# Mutating an antibody Fv against a DUF4279 domain protein

A proline in a short loop between helices lies at the heart of this site on a DUF4279 domain-containing protein from Pseudomonadota. The binder is an antibody Fv. All structures and binding changes described here are computational predictions, not experimental observations.

Target sequence: MTAIKRLMQLDFQLLGTTTPPKEISTATGISPDVELEQGERNRELNLPRQNVWSIKSKVKSEVLAEHWEDLERSLKPSIVAIKDAAQTGRAVFTVVVTGEGRIPSIQIPSGMSMFAGLVNAVIDIDHLQY

Starting Fv: VH: QVQLQESGPGLVKPSETLSLTCTVSGFSVSKFEVHWVRQAPGKGLEWLGVIRAHRVADYNTPFTSRLTISVDTSKNQFSLKLSSVTAADTAVYYCARLNTNLAAHWGQGTLVTVSS VL: EIVLTQSPDFQSVTPKEKVTITCRASQSVDVFLHWYQQKPDQSPKLLIKHADERVSGIPSRFSGSGSGTDFTLTINSLEAEDAATYYCQQQDLLVFTFGQGTKLEIK

Folding the sequences together gives this model.
């Protein structure tokens, strides 16, 4: 059996929106991986510190394009609702790269760049080396 | 149970403005996006544009100079205005939800005839 | 702008035959191509979404295939109630377009 190293993860997040996370889910028709209002997890510590709505790619791949192909199936049909919610907060794509040694080049698919531009999403690349 | 219903005058004179409303029941328009689609008699479907509750509408390119789509949250209604109409604008006009992450909804459509 | 071209424009068909309708996009739309059925004096009805996903309640004789620029709607054993006009429709970001339609009639 070949062990698959996870070298890459792609997440899309709507952060700090005034639109409630449950309303984002209703408007988009997407079931998110995280759907938390500010303080919902711990009221006394105010955790999370802002509204969080996020989805994560489900594929195991070292190629960013394959992660984007997984997310775009749900994100693209709801771009109108996502753009609307994003204007009340921040939209972020997070590319998590994990591994040993030299970090591989990251190729952002043109479709991902275009989507990010239309919803004003930041593309945040997070390197986790060990 | 979302329902969409188009309404407006059935007859409009050439060069005037066609004005329609789409009334939404079973859902708040503040949380809804509505597409407008038309169909000339015996012809195909033509997408006109979309609006979100808080936003400027997005229009199909040929209509950018003549078409206005708007929302009135107090009346739970979407509106369409098409200026400077000709006989080519005679069509059944639909309001619809086209987001494939959600259940499809179409109004019944309303025929608008442009004739002198 | 993306243009969708359907073939054929019109087809007269015999019940129980296999019917194939094609849709060609002028640029890639990946899998974001959908198929609608419209019967006379009715609103369009979504049959297939994302090229090949049948909508709940749609008979299994309807199927879709394709990606990129070339898409096919297939009716494997036509029934009389399938006489209608069929449209492909695409979404690429904020751009929505329909094909010109394919009318099926029963012989």
């Amino acid at each position: 059996m070949t062990a698959i190293k996870r070298l890459m993860q792609l997440d899309f997040q709507l952060l700090g929106t005034t639109t409630p996370p449950k309303e984002i889910s209703t408007a988009t028709g997407i079931s998110p991986d995280v759907e938390l209002e500010q303080g919902e997890r711990n009221r006394e510590l105010n955790l999370p510190r802002q509204n969080v709505w996020s989805i994560k790619s489900k594929v195991k791949s070292e190629v960013l394009a394959e992660h984007w192909e997984d997310l775009e199936r749900s994100l693209k049909p709801s771009i109108v609702a996502i753009k609307d919610a994003a204007q009340t907060g921040r939209a972020v794509f997070t590319v998590v790269v994990t591994g040993e040694g030299r970090i591989p080049s990251i190729q952002i698919p043109s479709g991902m760049s275009m989507f990010a531009g239309l919803v004003n999403a930041v593309i945040d690349i997070d390197h986790l080396q060990y | 149970q979302v329902q969409l219903q188009e309404s407006g005058p059935g007859l409009v004179k050439p060069s005037e403005t066609l004005s329609l409303t789409c009334t939404v029941s079973g859902f708040s328009v503040s949380k809804f996006e509505v597409h407008w689609v038309r169909q000339a008699p015996g012809k195909g479907l033509e997408w006109l544009g979309v609006i979100r509750a808080h936003r400027v509408a997005d229009y199909n390119t040929p209509f950018t100079s003549r078409l206005t789509i708007s929302v009135d949250t107090s009346k739970n209604q979407f509106s369409l205005k098409l200026s400077s109409v000709t006989a080519a604008d005679t069509a059944v006009y639909y309001c619809a939800r086209l987001n494939t992450n959600l259940a499809a909804h179409w109004g019944q459509g309303t025929l608008v005839t442009v004739s002198s | 702008e993306i243009v969708l071209t359907q073939s054929p424009d019109f087809q007269s068909v015999t019940p129980k035959e296999k019917v194939t309708i094609t849709c060609r996009a002028s640029q890639s739309v990946d899998v974001f191509l959908h198929w609608y059925q419209q019967k006379p004096d009715q609103s369009p009805k979504l049959l297939i979404k994302h090229a090949d996903e049948r909508v709940s309640g749609i008979p299994s004789r309807f199927s879709g295939s394709g990606s990129g620029t070339d898409f096919t709607l297939t009716i494997n054993s036509l029934e009389a109630e399938d006489a209608a006009t069929y449209y492909c429709q695409q979404q690429d970001l904020l751009v929505f377009t329909f094909g010109q339609g394919t009318k099926l009639e029963i012989k």

Numbering is sequential along each chain rather than by an antibody scheme. The proline, target Pro77, meets both antibody chains. Each round mutates the template, meaning the best design so far, and is compared with it.

## Round 1: heavy-chain N101L

Heavy-chain Asn101, in CDR-H3, rests against target Gly29 and Pro77 and hydrogen-bonds to Ser78 and the backbone of Ser74. Replacing it with leucine may render the binder far less potent than the template, according to the prediction.

The variant cannot be placed reliably on the target. Leucine is close to asparagine in size but has no amide, so the loss of hydrogen bonding is a likely cause. The starting Fv remains the template.

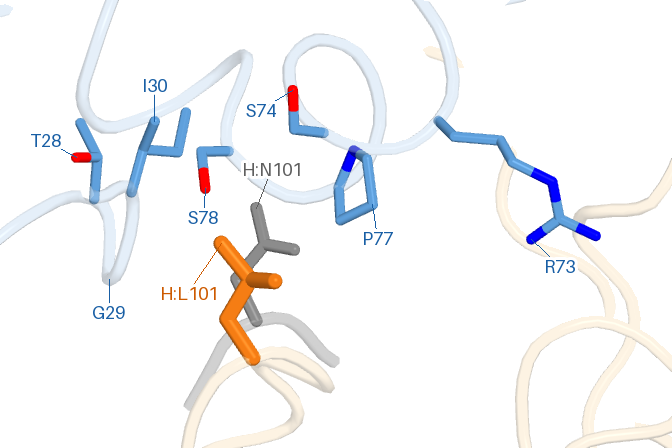
Heavy-chain N101L overlaid on the template's pose, with the old side chain in gray, the new one in orange and target residues, including Ser74, Pro77 and Ser78, in blue. The close-ups each come from a single predicted structure, whose polar contacts are dashed; only those that persist from model to model count as bonds in the text.

## Round 2: heavy-chain L102Y/light-chain D92Y

Tyrosines replace heavy-chain Leu102, which touches target Gly29 from CDR-H3, and light-chain Asp92, a CDR-L3 residue with no persistent target contact. Predicted binding with the pair worsens sharply.

Heavy-chain Tyr102 lies against target Thr28 and Gly29 and hydrogen-bonds to the backbones of Thr26 and Gly29, while light-chain Tyr92 reaches target Lys76. However, light-chain Gln91 loses its hydrogen bond to the Lys76 backbone, and heavy-chain Glu33 leaves target Val80. The rings may gain their contacts by displacing others, though neither can be blamed individually. Both are discarded.

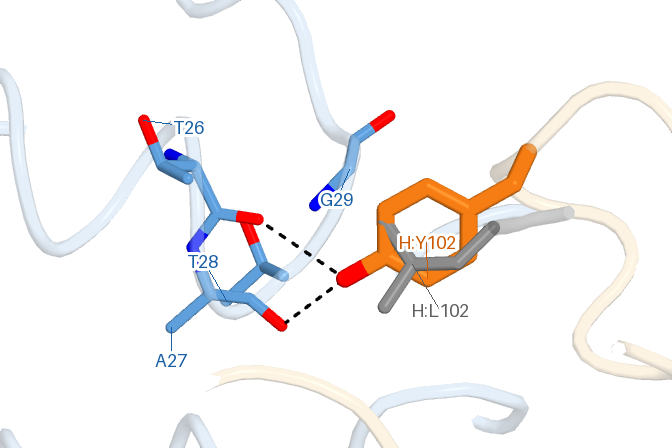
Heavy-chain L102Y beside target Thr26, Ala27, Thr28 and Gly29.

## Round 3: heavy-chain N101I

Isoleucine replaces heavy-chain Asn101, the hydrogen-bond partner of target Ser74 and Ser78. Introduced into the template, N101I produces a large loss in computed binding.

No dependable bound arrangement emerges. This branched hydrocarbon side chain presumably fails to satisfy the two serines, as with leucine, and the template is unchanged.

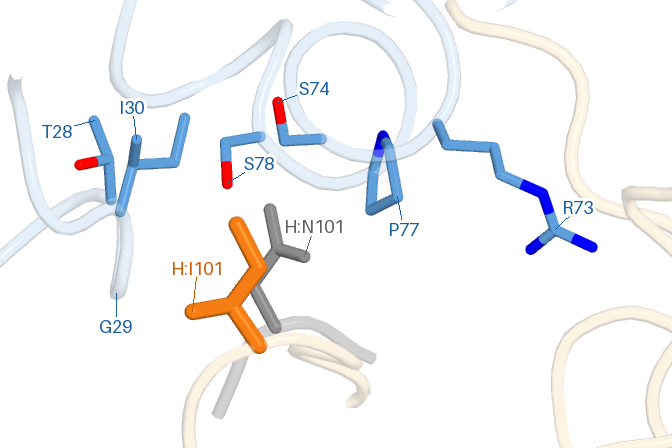
Heavy-chain N101I superimposed on the template's pose near target Gly29, Ser74, Pro77 and Ser78.

## Round 4: heavy-chain N101M

Methionine offers a longer, flexible side chain where heavy-chain Asn101 meets target Gly29, Pro77 and the two serines. There is reason to expect that N101M makes binding much weaker.

The modelled complex is too uncertain to assign contacts. Flexibility apparently cannot make up for the missing amide, and asparagine stays.

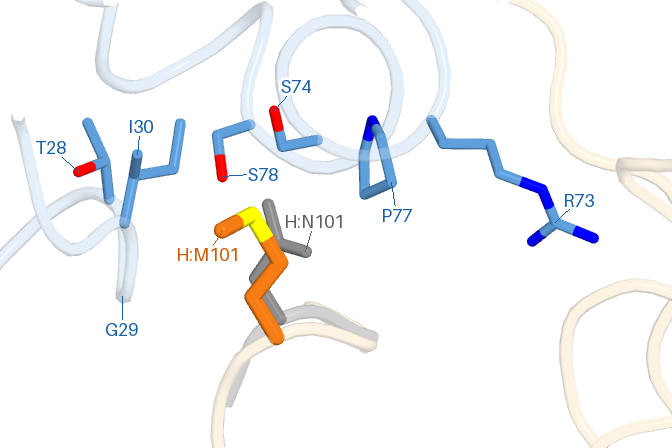
Heavy-chain N101M overlaid on the template's pose among target Gly29, Ser74, Pro77 and Ser78.

## Round 5: heavy-chain K31I

Heavy-chain Lys31, in CDR-H1, leans on target Glu23 without forming a salt bridge. What K31I does to predicted binding is strengthen it.

The isoleucine keeps the Glu23 contact and adds target Ala27, one helical turn away, although heavy-chain Leu102 loses touch with target Gly29. A compact nonpolar group probably suits the alanine methyl better than a mobile, charged lysine does. K31I joins the template.

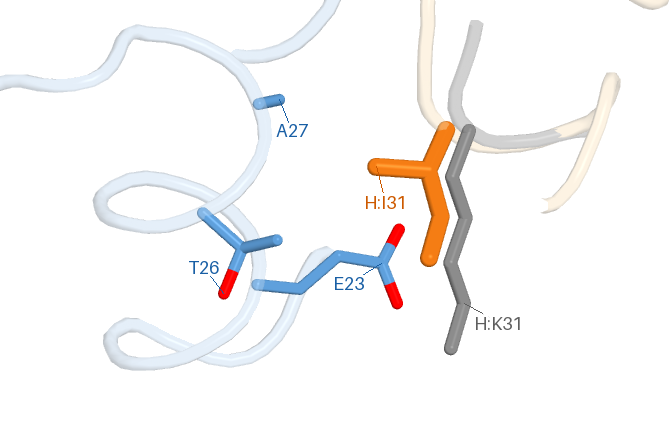
Heavy-chain K31I with target Glu23, Thr26 and Ala27.

## Round 6: heavy-chain N101Q

In the new template, heavy-chain Asn101 keeps its earlier contacts and also hydrogen-bonds to the backbone of target Thr28. Glutamine carries the same amide one methylene farther out. The prediction is that N101Q may leave the binder less potent than the template.

The glutamine touches target Ser74 and Pro77 but makes none of the hydrogen bonds. This suggests that the amide must also sit at the proper distance from the loop. The mutation is dropped.

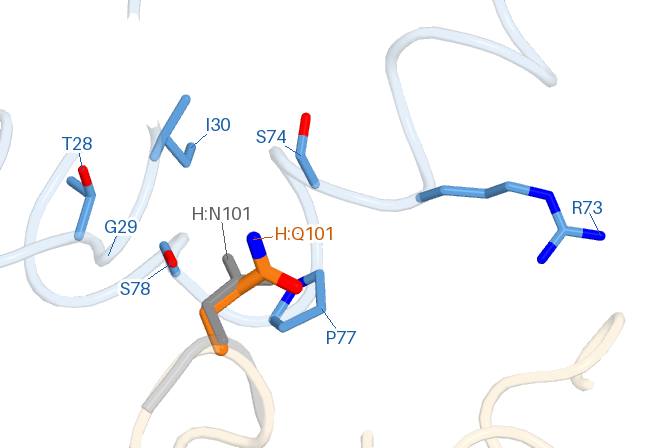
Heavy-chain N101Q near target Thr28, Ser74, Pro77 and Ser78.

## Round 7: light-chain D92F

Phenylalanine replaces light-chain Asp92, which has no lasting partner on the target. Modelled binding with D92F worsens.

The ring only grazes target Lys76 and Met114, and heavy-chain Val50 loses contact with target Val80. As may be true of tyrosine in round 2, an aromatic group here seems to add too little to offset the disturbance it causes. Aspartate is retained.

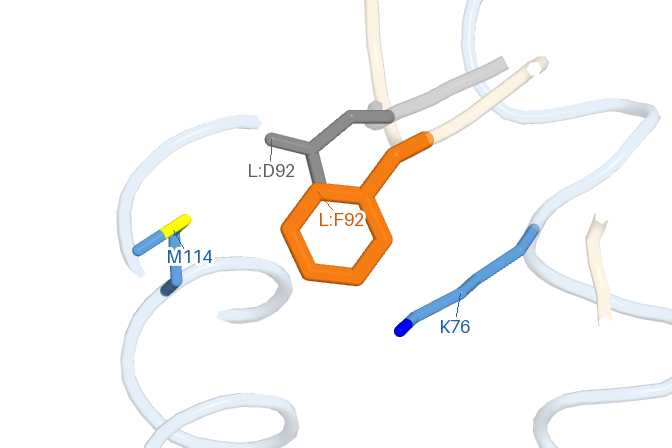
Light-chain D92F with target Lys76 and Met114.

## Round 8: heavy-chain A53P/H54R

Heavy-chain Ala53 and His54 are neighbors in CDR-H2, and neither consistently touches the target in the current template. Introduced together, A53P/H54R produces a gain in predicted binding.

The proline settles against target Asp84. The arginine contacts target Asp84 and Thr88, forms a salt bridge and a backbone hydrogen bond with Asp84, and hydrogen-bonds to target Thr19. Elsewhere, heavy-chain Leu102 regains target Gly29, and light-chain Leu94 meets target Leu118.

Arginine's reach and charge plausibly suit this acidic spot, and proline may stiffen the loop, but their contributions are not separated. Both enter the template.

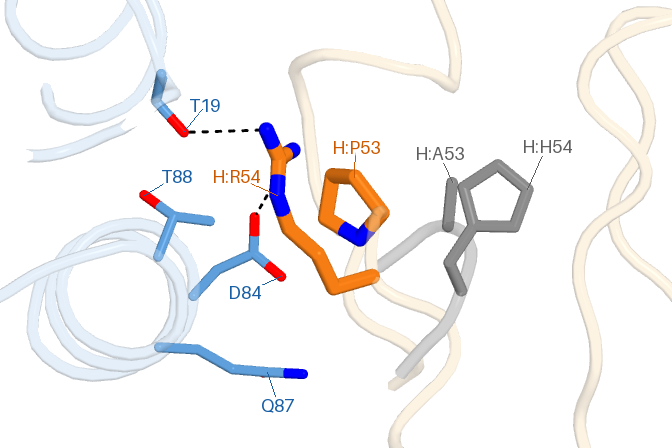
Heavy-chain A53P/H54R with target Thr19, Asp84, Gln87 and Thr88.

## Round 9: heavy-chain E33L/N101Q

Heavy-chain Glu33, in CDR-H1, lies against target Val80, while heavy-chain Asn101 bonds to target Ser74 and Ser78. There is reason to expect that E33L/N101Q makes binding far weaker.

The variant finds no trustworthy binding position. Glutamine probably forfeits the hydrogen bonds as in round 6, while the leucine's share is unknown. Neither mutation is kept.

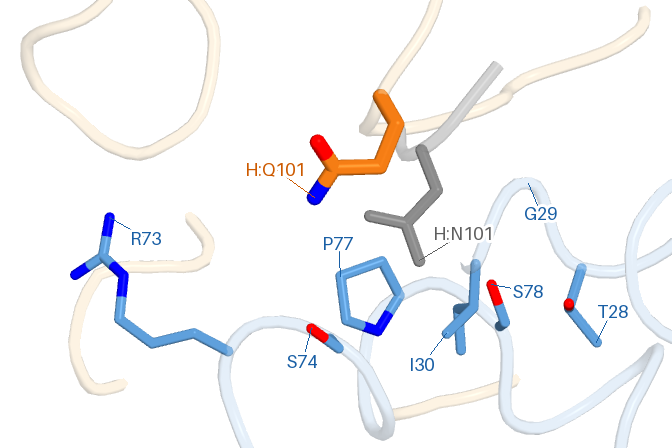
Heavy-chain N101Q, with the variant superimposed on the template's pose, near target Ser74, Pro77 and Ser78.

## Round 10: heavy-chain L98F/N101Q

Heavy-chain Leu98, in CDR-H3, has no regular target contact. It becomes phenylalanine, while glutamine again replaces the serine-binding heavy-chain Asn101. What L98F/N101Q does to computed binding is weaken it greatly.

The bound geometry is too uncertain to interpret. Enlarging two residues in one loop may distort it, and the template stands.

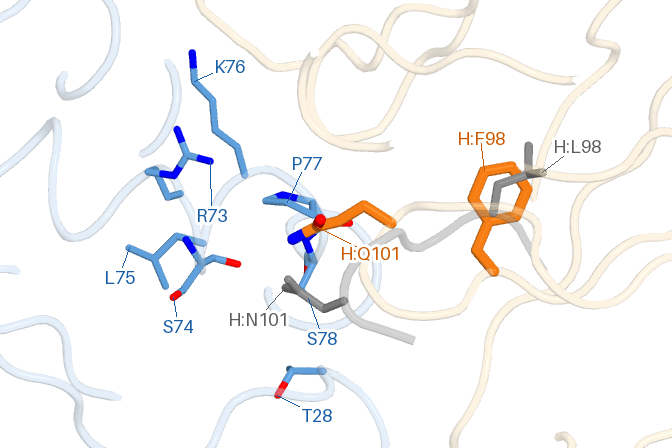
Heavy-chain L98F/N101Q overlaid on the template's pose beside target Ser74, Lys76, Pro77 and Ser78.

## Round 11: heavy-chain N101Q

N101Q is now made alone in the template carrying heavy-chain K31I/A53P/H54R, where the asparagine still engages target Gly29, Ser74, Pro77 and Ser78. By prediction, it may render the binder far less potent than the template.

The glutamine touches Gly29 and Pro77 without hydrogen bonding, and heavy-chain Leu102 slips off Gly29. The longer side chain again appears to misplace the amide, which could account for much of the loss in rounds 9 and 10. Asparagine remains.

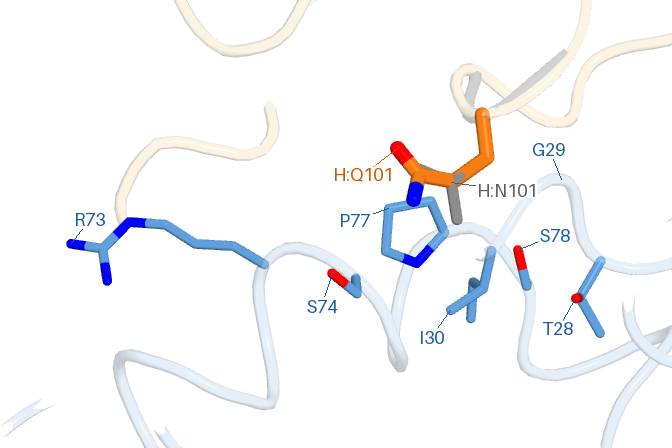
Heavy-chain N101Q with target Gly29, Ser74, Pro77 and Ser78.

## Round 12: heavy-chain L98F

The only mutation here is at heavy-chain Leu98, which has no stable contact with the target. Predicted binding with L98F worsens greatly.

Phenylalanine does not engage the target either, but its neighbors shift. Heavy-chain Asn99 trades its packing against target Ser78 for contact with Pro77 and a hydrogen bond to that proline's backbone, and heavy-chain Asn101 gains a bond to the target Thr28 backbone. These contacts do not explain the loss, although crowding within the Fv is one possibility. Leucine is kept.

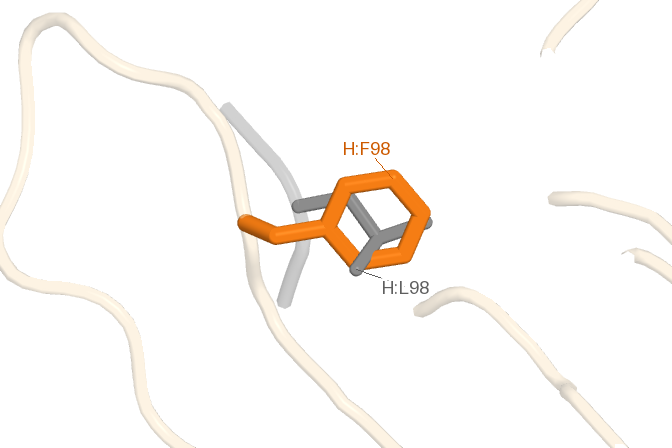
Heavy-chain L98F, with no target residue near enough to be shown.

## Round 13: light-chain Q91W

Light-chain Gln91, in CDR-L3, hydrogen-bonds to the backbone of target Lys76. Introduced into the template, Q91W produces a loss in modelled binding.

Tryptophan rests on target Pro77 but gives up that bond. Although some contacts form nearby, heavy-chain Leu102 and light-chain Leu94 part from target Gly29 and Leu118, respectively. The bulky ring is probably a poor exchange for a well-placed polar group, and it is not carried forward.

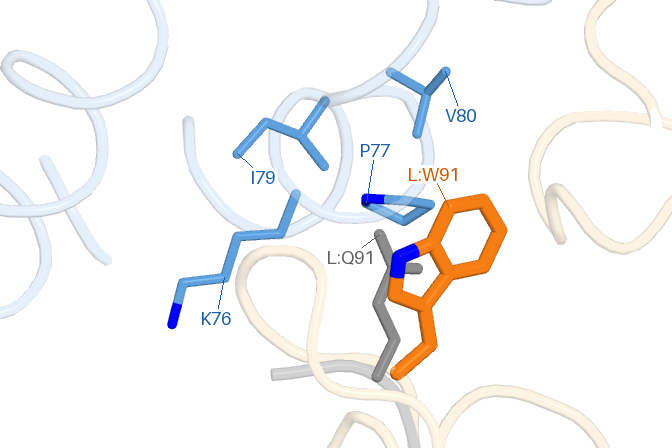
Light-chain Q91W with target Lys76, Pro77, Ile79 and Val80.

## Round 14: heavy-chain E33V

Valine replaces heavy-chain Glu33, which contacts target Val80. There is reason to expect that E33V makes binding weaker.

The new side chain also touches Val80, and no contact is lost, so the contacts leave this result unexplained. Glutamate might help position or balance the charge of heavy-chain Arg52, which meets the same target residue. The template keeps its glutamate.

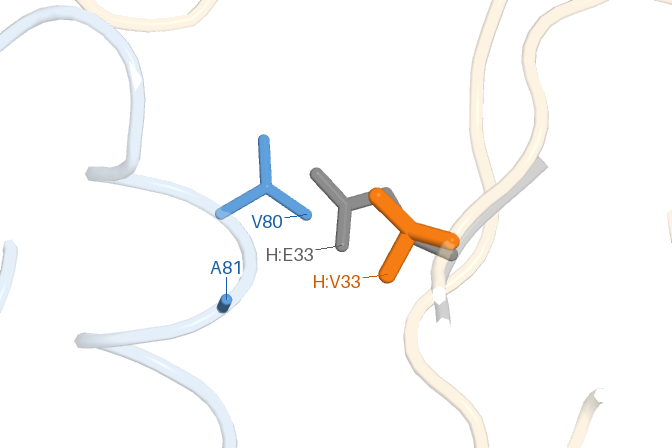
Heavy-chain E33V beside target Val80 and Ala81.

## The final design

The best design carries heavy-chain K31I/A53P/H54R and an unchanged light chain. It is predicted to bind far better than the starting Fv, and its interface is modelled with confidence.

Final Fv: VH: QVQLQESGPGLVKPSETLSLTCTVSGFSVSIFEVHWVRQAPGKGLEWLGVIRPRRVADYNTPFTSRLTISVDTSKNQFSLKLSSVTAADTAVYYCARLNTNLAAHWGQGTLVTVSS VL: EIVLTQSPDFQSVTPKEKVTITCRASQSVDVFLHWYQQKPDQSPKLLIKHADERVSGIPSRFSGSGSGTDFTLTINSLEAEDAATYYCQQQDLLVFTFGQGTKLEIK

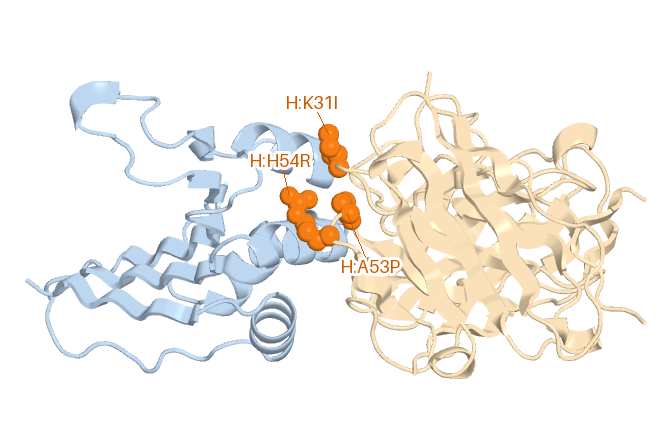
The final complex, with the target in pale blue, the binder in pale orange and the heavy-chain K31I/A53P/H54R side chains as orange spheres.

## What this target wants from a binder

Around target Pro77, the predictions favor precisely placed amides: heavy-chain Asn101 for target Ser74 and Ser78, heavy-chain Asn99 for Ser78, and light-chain Gln91 for the target Lys76 backbone. On the flanks, they favor nonpolar heavy-chain Ile31 against target Glu23 and Ala27, and the heavy-chain Pro53 and Arg54 pair, which brings a long, positive side chain to target Asp84.

Several untested positions also support the modelled interface. Light-chain Phe32 covers target Lys76 and Pro77, while light-chain Leu93 and Leu94 share the hydrophobic patch of target Ile79, Val80, Met114, Phe115 and Leu118. Light-chain Asp30 and Glu53 form salt bridges with target Lys76 and Arg73, respectively.

The predictions disfavor hydrophobic or longer replacements for heavy-chain Asn101, valine in place of heavy-chain Glu33, and aromatic rings at heavy-chain position 98 or light-chain positions 91 and 92. Tyrosine at heavy-chain position 102 is disfavored only as part of a pair. Overall, they favor preserving the central hydrogen bonds and adding complementary contacts at the edges.